# Mutating a nanobody against shikimate kinase

Target, shikimate kinase from Candidatus Coproplasma: MNIVLCGMMGCGKTVVSAELARLTGLERVDTDEEIVKKYGRIADIFSKYGEERFREIEREVVAQISSRSGIIIATGGGCVLSEENVSNLKRGGKIFFLQAEVPTLIKRLEGDTERPLLAGDAAQRIAQLLAVRTPIYTAAADEVVVTDGNSPAYIAKLIASKCGLGVRG

Starting nanobody, numbered sequentially along the chain: EVQLVESGGGLVQPGGSLRLSCAASGFLRGEWMASWVRQAPGKGLEWVSYIKWPGKMINYADSVKGRFTISRDNSKNTLYLQMNSLRAEDTASYYCARKLVSNQNDPVWGQGTLVTVSS

The predicted pose of the binder on its target:
């Protein structure tokens, strides 16, 4: 069975998935990293071919990754907005939505210069994205895990336990 | 450049109905997700409904299920929210957010339309 993590950028997918791999010994795979390996930089894909092509590529990569078993899958922030991706991921895995509130996401994203701000207010932009995306993440997920105030190690142990995996001392 | 304009808000009595519209200016191609989000006075943003493609997947917040219906008229590039059996707690500014084909990842937002349900 695969362990799948989803949520907003800044929710802790990278750190939690890395901790989870350390605790369980399972291989970690990131959907965006696999796209980059096969097709190059995501920003270049968007600028050259547009979002429609990127989502087509993402669906292909997710289908390939989700056909594996016994791995940890960290998904890109828009990945589970696609019902096809959700169906593929659920067929052999359990999806965890890593939930974080607006202040937590802002704090984790403050040093990130890769994303331009909409309307000049990071808090409002994050709140707008959460309002649109949270119901989709919630519907996609088998479990919701609140990350605010919890360490990545604690969250990883909780997820491993929910999947019936032992945690080494 | 696509702009969204909401309309159809106004004052209505409890139990009444309103139909909100969200018209898009400019060319629409490959829209795959559209949402209604509301904000009551002094409150945060609350998701109301979305419609997604392909598959035409529709979902509603529990607070509005059975009373509100989201739809889209492709010939007019217009998103609708039919609101029936309105309650005082539905009083809010209603915004549409529409995900259009572009080299940008985020939805486009309208300016909102005010709905007041007064008893």
């Amino acid at each position: 069975m695969n362990i799948v993590l989803c949520g907003m950028m800044g929710c802790g997918k990278t750190v939690v998935s890395a901790e989870l791999a350390r605790l369980t010994g399972l291989e970690r795979v990131d959907t965006d990293e696999e796209i980059v390996k096969k097709y190059g930089r995501i920003a270049d894909i968007f600028s050259k071919y547009g979002e429609e092509r990127f989502r087509e590529i993402e669906r292909e990569v997710v289908a390939q990754i989700s056909s594996r078993s016994g791995i940890i899958i960290a998904t890109g922030g828009g990945c589970v907005l696609s019902e096809e991706n959700v169906s593929n991921l659920k067929r052999g895995g359990k999806i965890f939505f890593l939930q974080a509130e607006v202040p937590t996401l802002i704090k984790r994203l403050e040093g990130d210069t890769e994303r331009p701000l909409l309307a000049g207010d990071a808090a409002q932009r994050i709140a707008q994205l959460l309002a649109v995306r949270t119901p989709i993440y919630t519907a996609a997920a088998d479990e919701v895990v609140v990350t605010d105030g919890n360490s990545p190690a604690y969250i990883a142990k909780l997820i491993a336990s929910k999947c019936g995996l032992g945690v080494r001392g | 450049e696509v702009q969204l304009v909401e309309s159809g808000g106004g004052l209505v009595q409890p139990g009444g109905s309103l139909r909100l519209s969200c018209a898009a200016s400019g060319f629409l191609r490959g829209e795959w997700m559209a949402s209604w989000v509301r904000q009551a006075p002094g409150k945060g943003l609350e998701w109301v409904s979305y419609i997604k493609w392909p598959g035409k997947m529709i979902n509603y917040a529990d607070s509005v299920k059975g009373r509100f219906t989201i739809s889209r008229d492709n010939s007019k590039n217009t998103l609708y929210l039919q609101m029936n059996s309105l309650r005082a707690e539905d009083t809010a500014s209603y915004y549409c957010a529409r995900k259009l084909v572009s080299n940008q990842n985020d939805p486009v937002w309208g300016q909102g339309t005010l709905v007041t349900v007064s008893s």

All structures here are computed models, and every binding outcome is a prediction drawn from them, not a measurement.

## Trial 1: S102W+N105Y+P107N

It would seem that S102W+N105Y+P107N lowers predicted affinity relative to the starting design, our reference. In CDR3, S102 makes a backbone hydrogen bond with target E51, and N105 hydrogen-bonds to target R55. Both bonds disappear and all three replacements merely graze the target, so the added bulk apparently buys little.

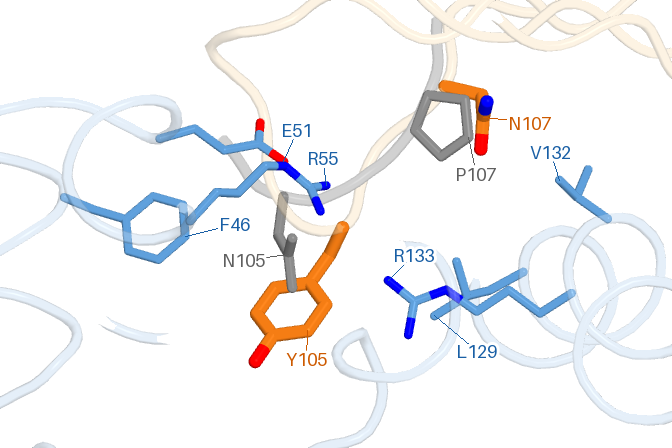
N105Y+P107N near target R55, L129, V132 and R133, with old side chains gray, new ones orange and target residues blue. The close-ups each come from a single predicted structure, whose polar contacts are dashed; the discussion ignores those that don't recur across predictions.

## Trial 2: V101Q+Q104V+D106T

The V101Q+Q104V+D106T variant outperforms the reference in predicted binding and replaces it. V101 has no lasting contact, whereas Q101 packs against target E52 and hydrogen-bonds to its backbone, a plausible benefit of a longer, polar side chain. Position 104 touches only lightly either way. The gain comes even though T106 gives up the aspartate's salt bridge to target R125 and its packing on L129.

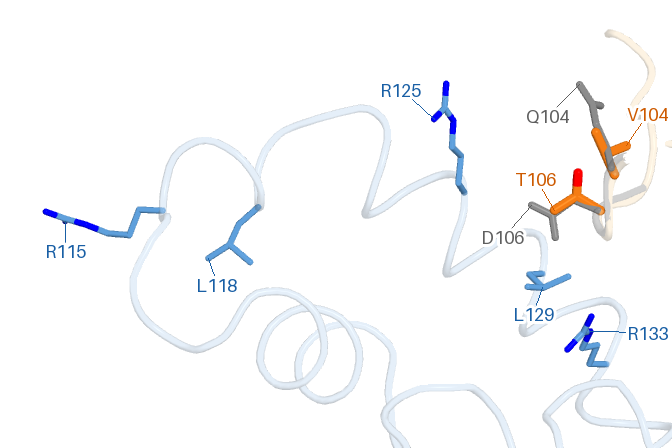
D106T+Q104V with target R115, R125, L129 and R133.

## Trial 3: A97D+Q101L

A97D+Q101L is a major setback for predicted binding, and no reliable complex emerges. Binder A97 sits at the edge of target V132, where a charge may be unwelcome. Leucine at 101 also cannot make glutamine's side-chain hydrogen bond to the target E52 backbone. Either could be responsible.

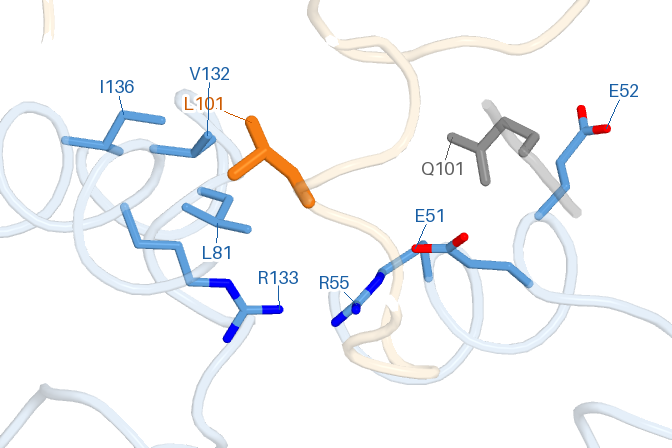
Q101L, overlaid on the reference pose, with target E51, E52 and R55.

## Trial 4: K52M+K99L+L100A

The K52M+K99L+L100A variant is predicted to bind less strongly. In CDR2, K52 forms a salt bridge with target E83 and a hydrogen bond to the L81 backbone, while methionine just brushes L81. Binder position 99 trades a salt bridge with target E51 for packing on V132, and A100 loses a faint E51 contact. The binder also shifts, so the cause is hard to assign.

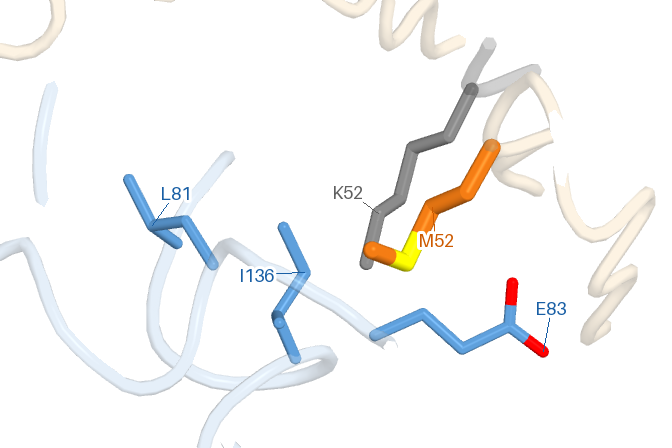
K52M with target L81, E83 and I136.

## Trial 5: S35V+L100R

Against the reference, the modelled hold of S35V+L100R is much looser. V35 in CDR1 presses on target V132, which serine only skims, and R100 finds no stable partner. The binder moves, losing W32's packing on target L81, Y50's on I136 and K99's salt bridge to E51. Those losses probably outweigh the new packing.

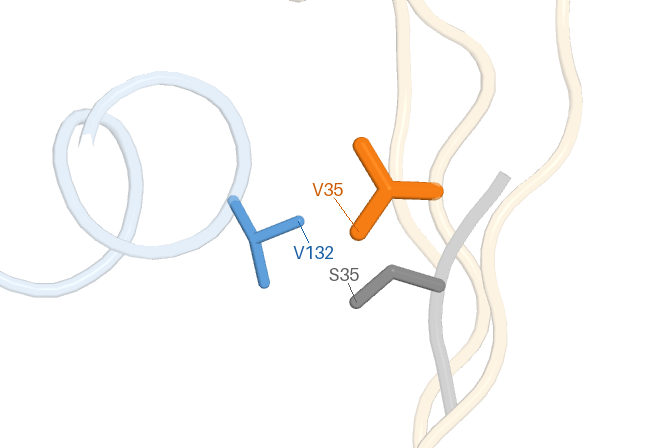
S35V beside target V132.

## Trial 6: Y50L+L100A+N105A

Y50L+L100A+N105A appears to leave predicted affinity far lower, with no trustworthy binding geometry. The mutations remove the Y50 ring that lies against target P135 and I136, L100's light touch on E51, and the N105 amide that contacts F46 and R55. Shrinking all three may strip away too much surface.

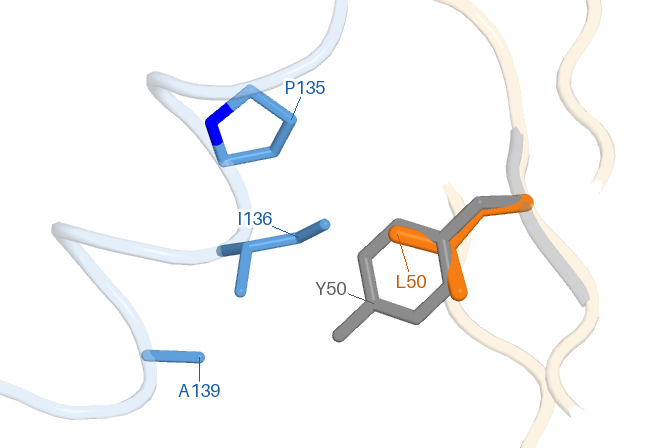
Y50L, overlaid on the reference pose, with target P135, I136 and A139.

## Trial 7: L100R+S102Q

In predicted binding, L100R+S102Q falls far short of the reference. R100 only grazes target E51, despite their opposite charges. Q102 loses serine's backbone hydrogen bond to E51, and binder N105 lets go of target R55. Since a backbone bond needs no particular side chain, its loss suggests an altered loop shape.

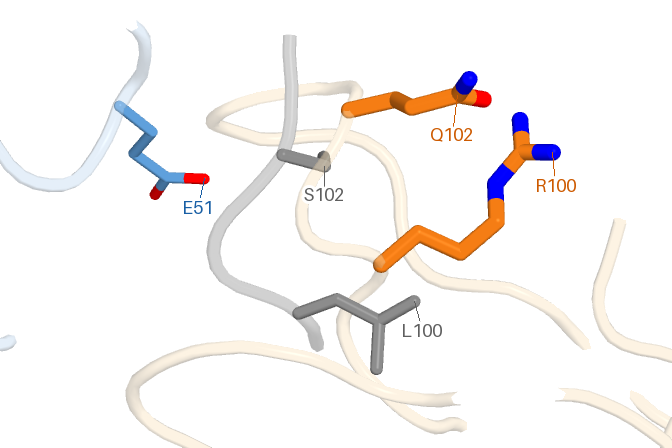
L100R+S102Q near target E51.

## Trial 8: M33V+K99L

M33V+K99L is a predicted improvement and becomes the new reference. V33 in CDR1 keeps methionine's packing on target I136 but releases V132. L99 now packs on V132, giving up lysine's salt bridge to E51. Binder N103 gains a backbone hydrogen bond to E51 and W32 gains packing on target R55, although N105's bond to R55 and W109's packing on V132 are lost.

K99L also appears in trial 4, which fares worse, so context matters. Perhaps the smaller valine makes room for leucine on this hydrophobic patch.

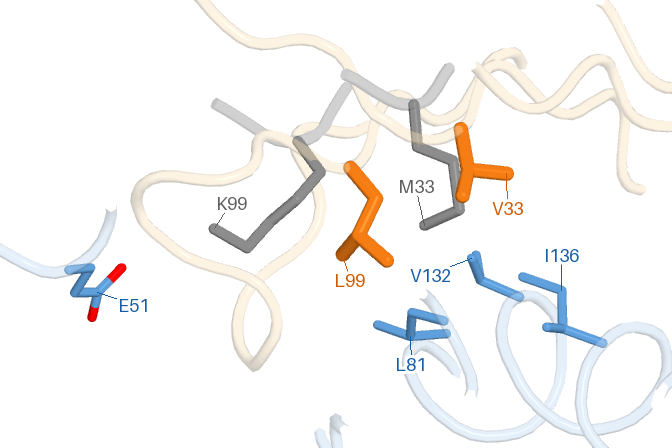
M33V+K99L with target E51, L81, V132 and I136.

## Trial 9: S35E+L99N

The S35E+L99N variant is expected to bind much less strongly. N99 adds hydrogen bonds to target R133 and the V132 backbone, and E35 packs on V132. However, the binder shifts, pulling W32 off target R55 and L81, and V37 off A131. Burying polar groups against a greasy surface may cost more than the new bonds repay.

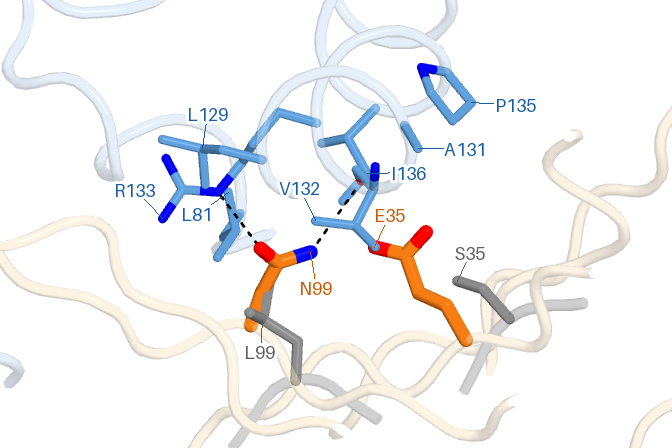
S35E+L99N with target L81, V132 and R133.

## Trial 10: W32Y+K52M

The predicted hold of W32Y+K52M is about as firm as that of the reference, which stays. Y32 preserves tryptophan's packing on target R55 and L81, reaches S82 and hydrogen-bonds to R59. M52 packs on target L81 and E83 without lysine's polar bonds, while binder M57 gains a backbone bond to E83. The salt bridge thus seems dispensable when other contacts compensate.

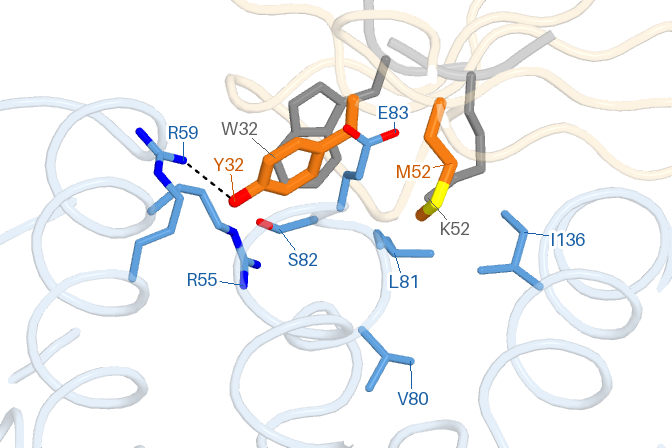
W32Y+K52M with target R55, R59, L81 and E83.

## Trial 11: K52V+P107Y

It would seem that K52V+P107Y lowers predicted affinity sharply. Valine looks too short to reach target E83 and hardly meets L81. Y107 packs against and hydrogen-bonds to target Q128, but abandons proline's hydrophobic contacts with L129 and V132. The binder repositions, and its W32 leaves target L81.

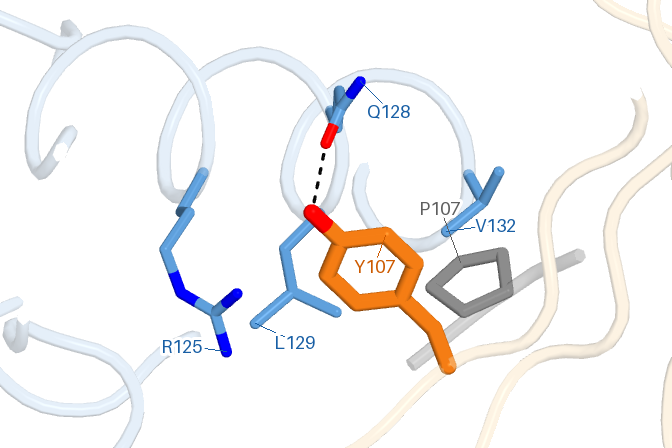
P107Y with target Q128, L129 and V132.

## Trial 12: Y50N+V104T

Y50N+V104T underperforms the reference in predicted binding. T104, similar in shape to valine, retains the packing on target L81 and the backbone hydrogen bond to R133. N50 barely reaches target P135 and I136, which tyrosine covers. The missing ring is the likelier cause, though neither mutation is tried alone.

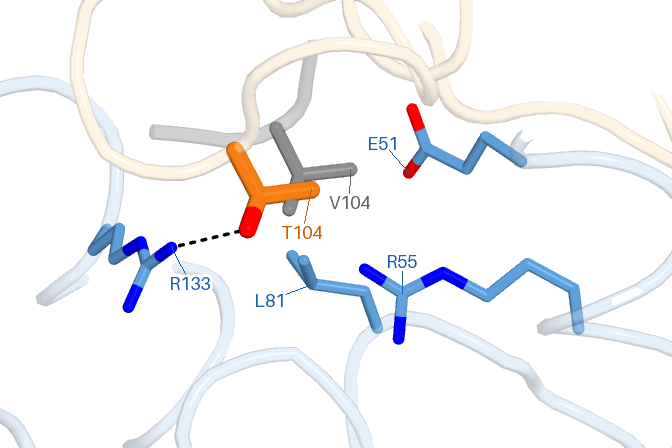
V104T with target L81 and R133.

## Trial 13: K52Y+V104M+T106Q

K52Y+V104M+T106Q is a setback for modelled binding. Y52 trades the salt bridge for packing along target L81, S82 and E83 and a hydrogen bond to the V80 backbone, while Q106 reaches target R125. But M104 loses valine's contacts with target L81 and R133, and the binder shifts, detaching W32 from R55 and L81. The new contacts apparently cannot make up for these.

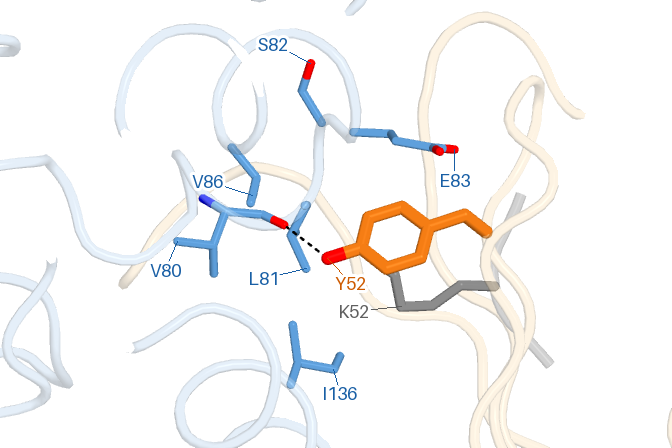
K52Y with target V80, L81, S82 and E83.

## Trial 14: S35I+L99Y

The S35I+L99Y variant is predicted to bind far less strongly. Both new side chains pack on target V132, as does binder W109, but W32 loses target R55 and L81, and K52 loses I136. Extra bulk around V132 may prop the neighboring surfaces apart.

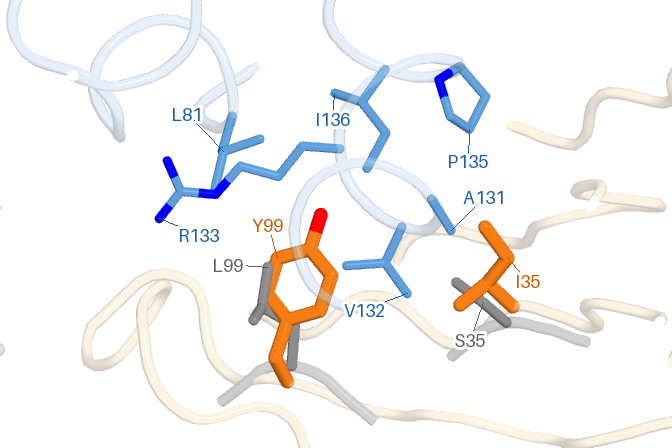
S35I+L99Y with target L81, V132 and I136.

## Trial 15: W32Y+P54K+G55S

Judged against the reference, the computed hold of W32Y+P54K+G55S is neither firmer nor looser, so it is not kept. Y32 stays on target L81 but loses R55. Two previously idle CDR2 positions approach target E83, with K54 brushing it and S55 hydrogen-bonding to it. Binder K52 meanwhile loses its bond to the target L81 backbone and its packing on I136, so the changes may cancel.

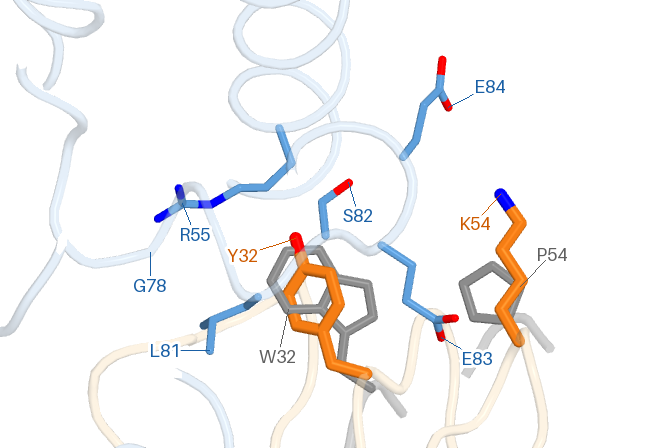
W32Y+P54K with target R55, L81 and E83.

## Trial 16: N59Y+S102E+N105Q

N59Y+S102E+N105Q appears to leave predicted affinity much lower. Binder Y59, like asparagine, stays peripheral near target A139. E102 puts a negative charge beside target E51, and binder N103 loses its backbone bond to that residue. Q105, one methylene longer than asparagine, drops the hydrogen bond to target R133. Both charge repulsion and the missed bonds could contribute.

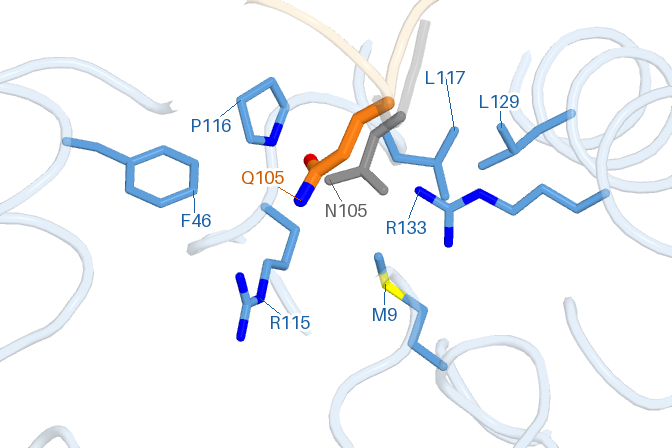
N105Q with target L117, L129 and R133.

## Trial 17: R29P+S35F

R29P+S35F trails the reference in predicted binding. P29 loses arginine's faint contact with target E52 and may stiffen CDR1. F35 packs on target V132 and I136, but framework V37 and L45 come off target A131 and A127, respectively. As with the other replacements for S35, added local packing comes with losses elsewhere.

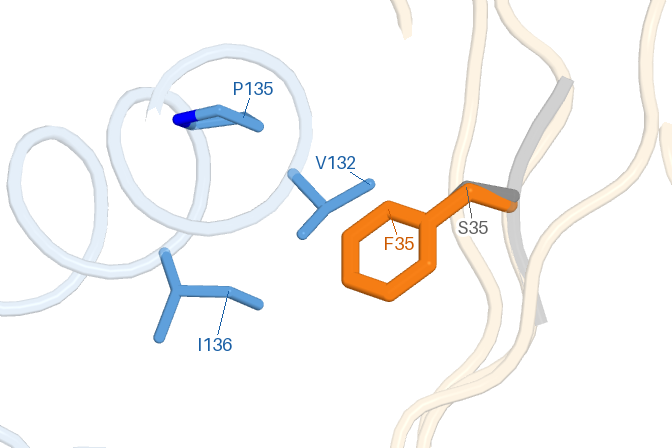
S35F with target V132, P135 and I136.

## Trial 18: K52N+A97V+S102Y

K52N+A97V+S102Y is a large setback for predicted binding. N52 loses all of lysine's contacts with target L81, E83 and I136, and Y102 has no consistent partner. V97 packs on target V132, but binder P107 comes off that residue and V37 leaves A131, again suggesting crowding.

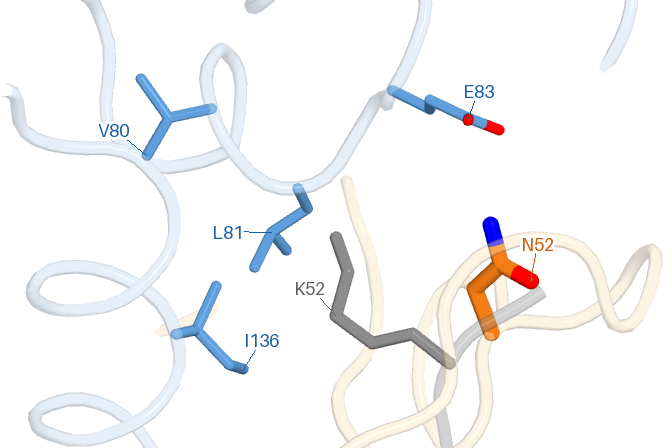
K52N with target L81, E83 and I136.

## What the target wants

The best design is the trial 8 variant, which carries M33V+K99L+V101Q+Q104V+D106T and is predicted to bind better than the start.

Final sequence: EVQLVESGGGLVQPGGSLRLSCAASGFLRGEWVASWVRQAPGKGLEWVSYIKWPGKMINYADSVKGRFTISRDNSKNTLYLQMNSLRAEDTASYYCARLLQSNVNTPVWGQGTLVTVSS

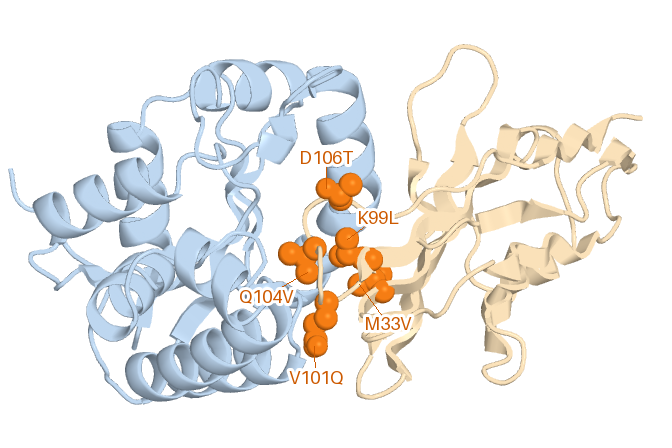
The final complex, with the target pale blue, the binder pale orange and side chains that differ from the start as orange spheres.

The predictions favor well-fitted hydrophobic cover along the target helix from A127 to I136. Binder V33 and Y50 meet I136, W47 and Y50 meet P135, and L99 and P107 meet V132. Framework V37, L45 and W109 cover the A127, Q128 and A131 end.

Around target L81, the models favor an aromatic at binder position 32, either tryptophan or tyrosine, and a compact valine at 104. Position 52 seems to need a long, flexible side chain reaching target E83: lysine, or methionine alongside Y32. CDR3 supplies hydrogen bonds from N103 to target E51, and from N105 and the V104 backbone to R133. The starting salt bridges at binder positions 99 and 106 appear expendable.

The predictions disfavor variants that enlarge binder S35, A97 or S102, replace L100 or N105, shorten position 52 or remove the Y50 ring. Because every trial combines mutations, these remain trends, not isolated effects. The most consistent is that extra bulk near target V132 tends to cost contacts elsewhere.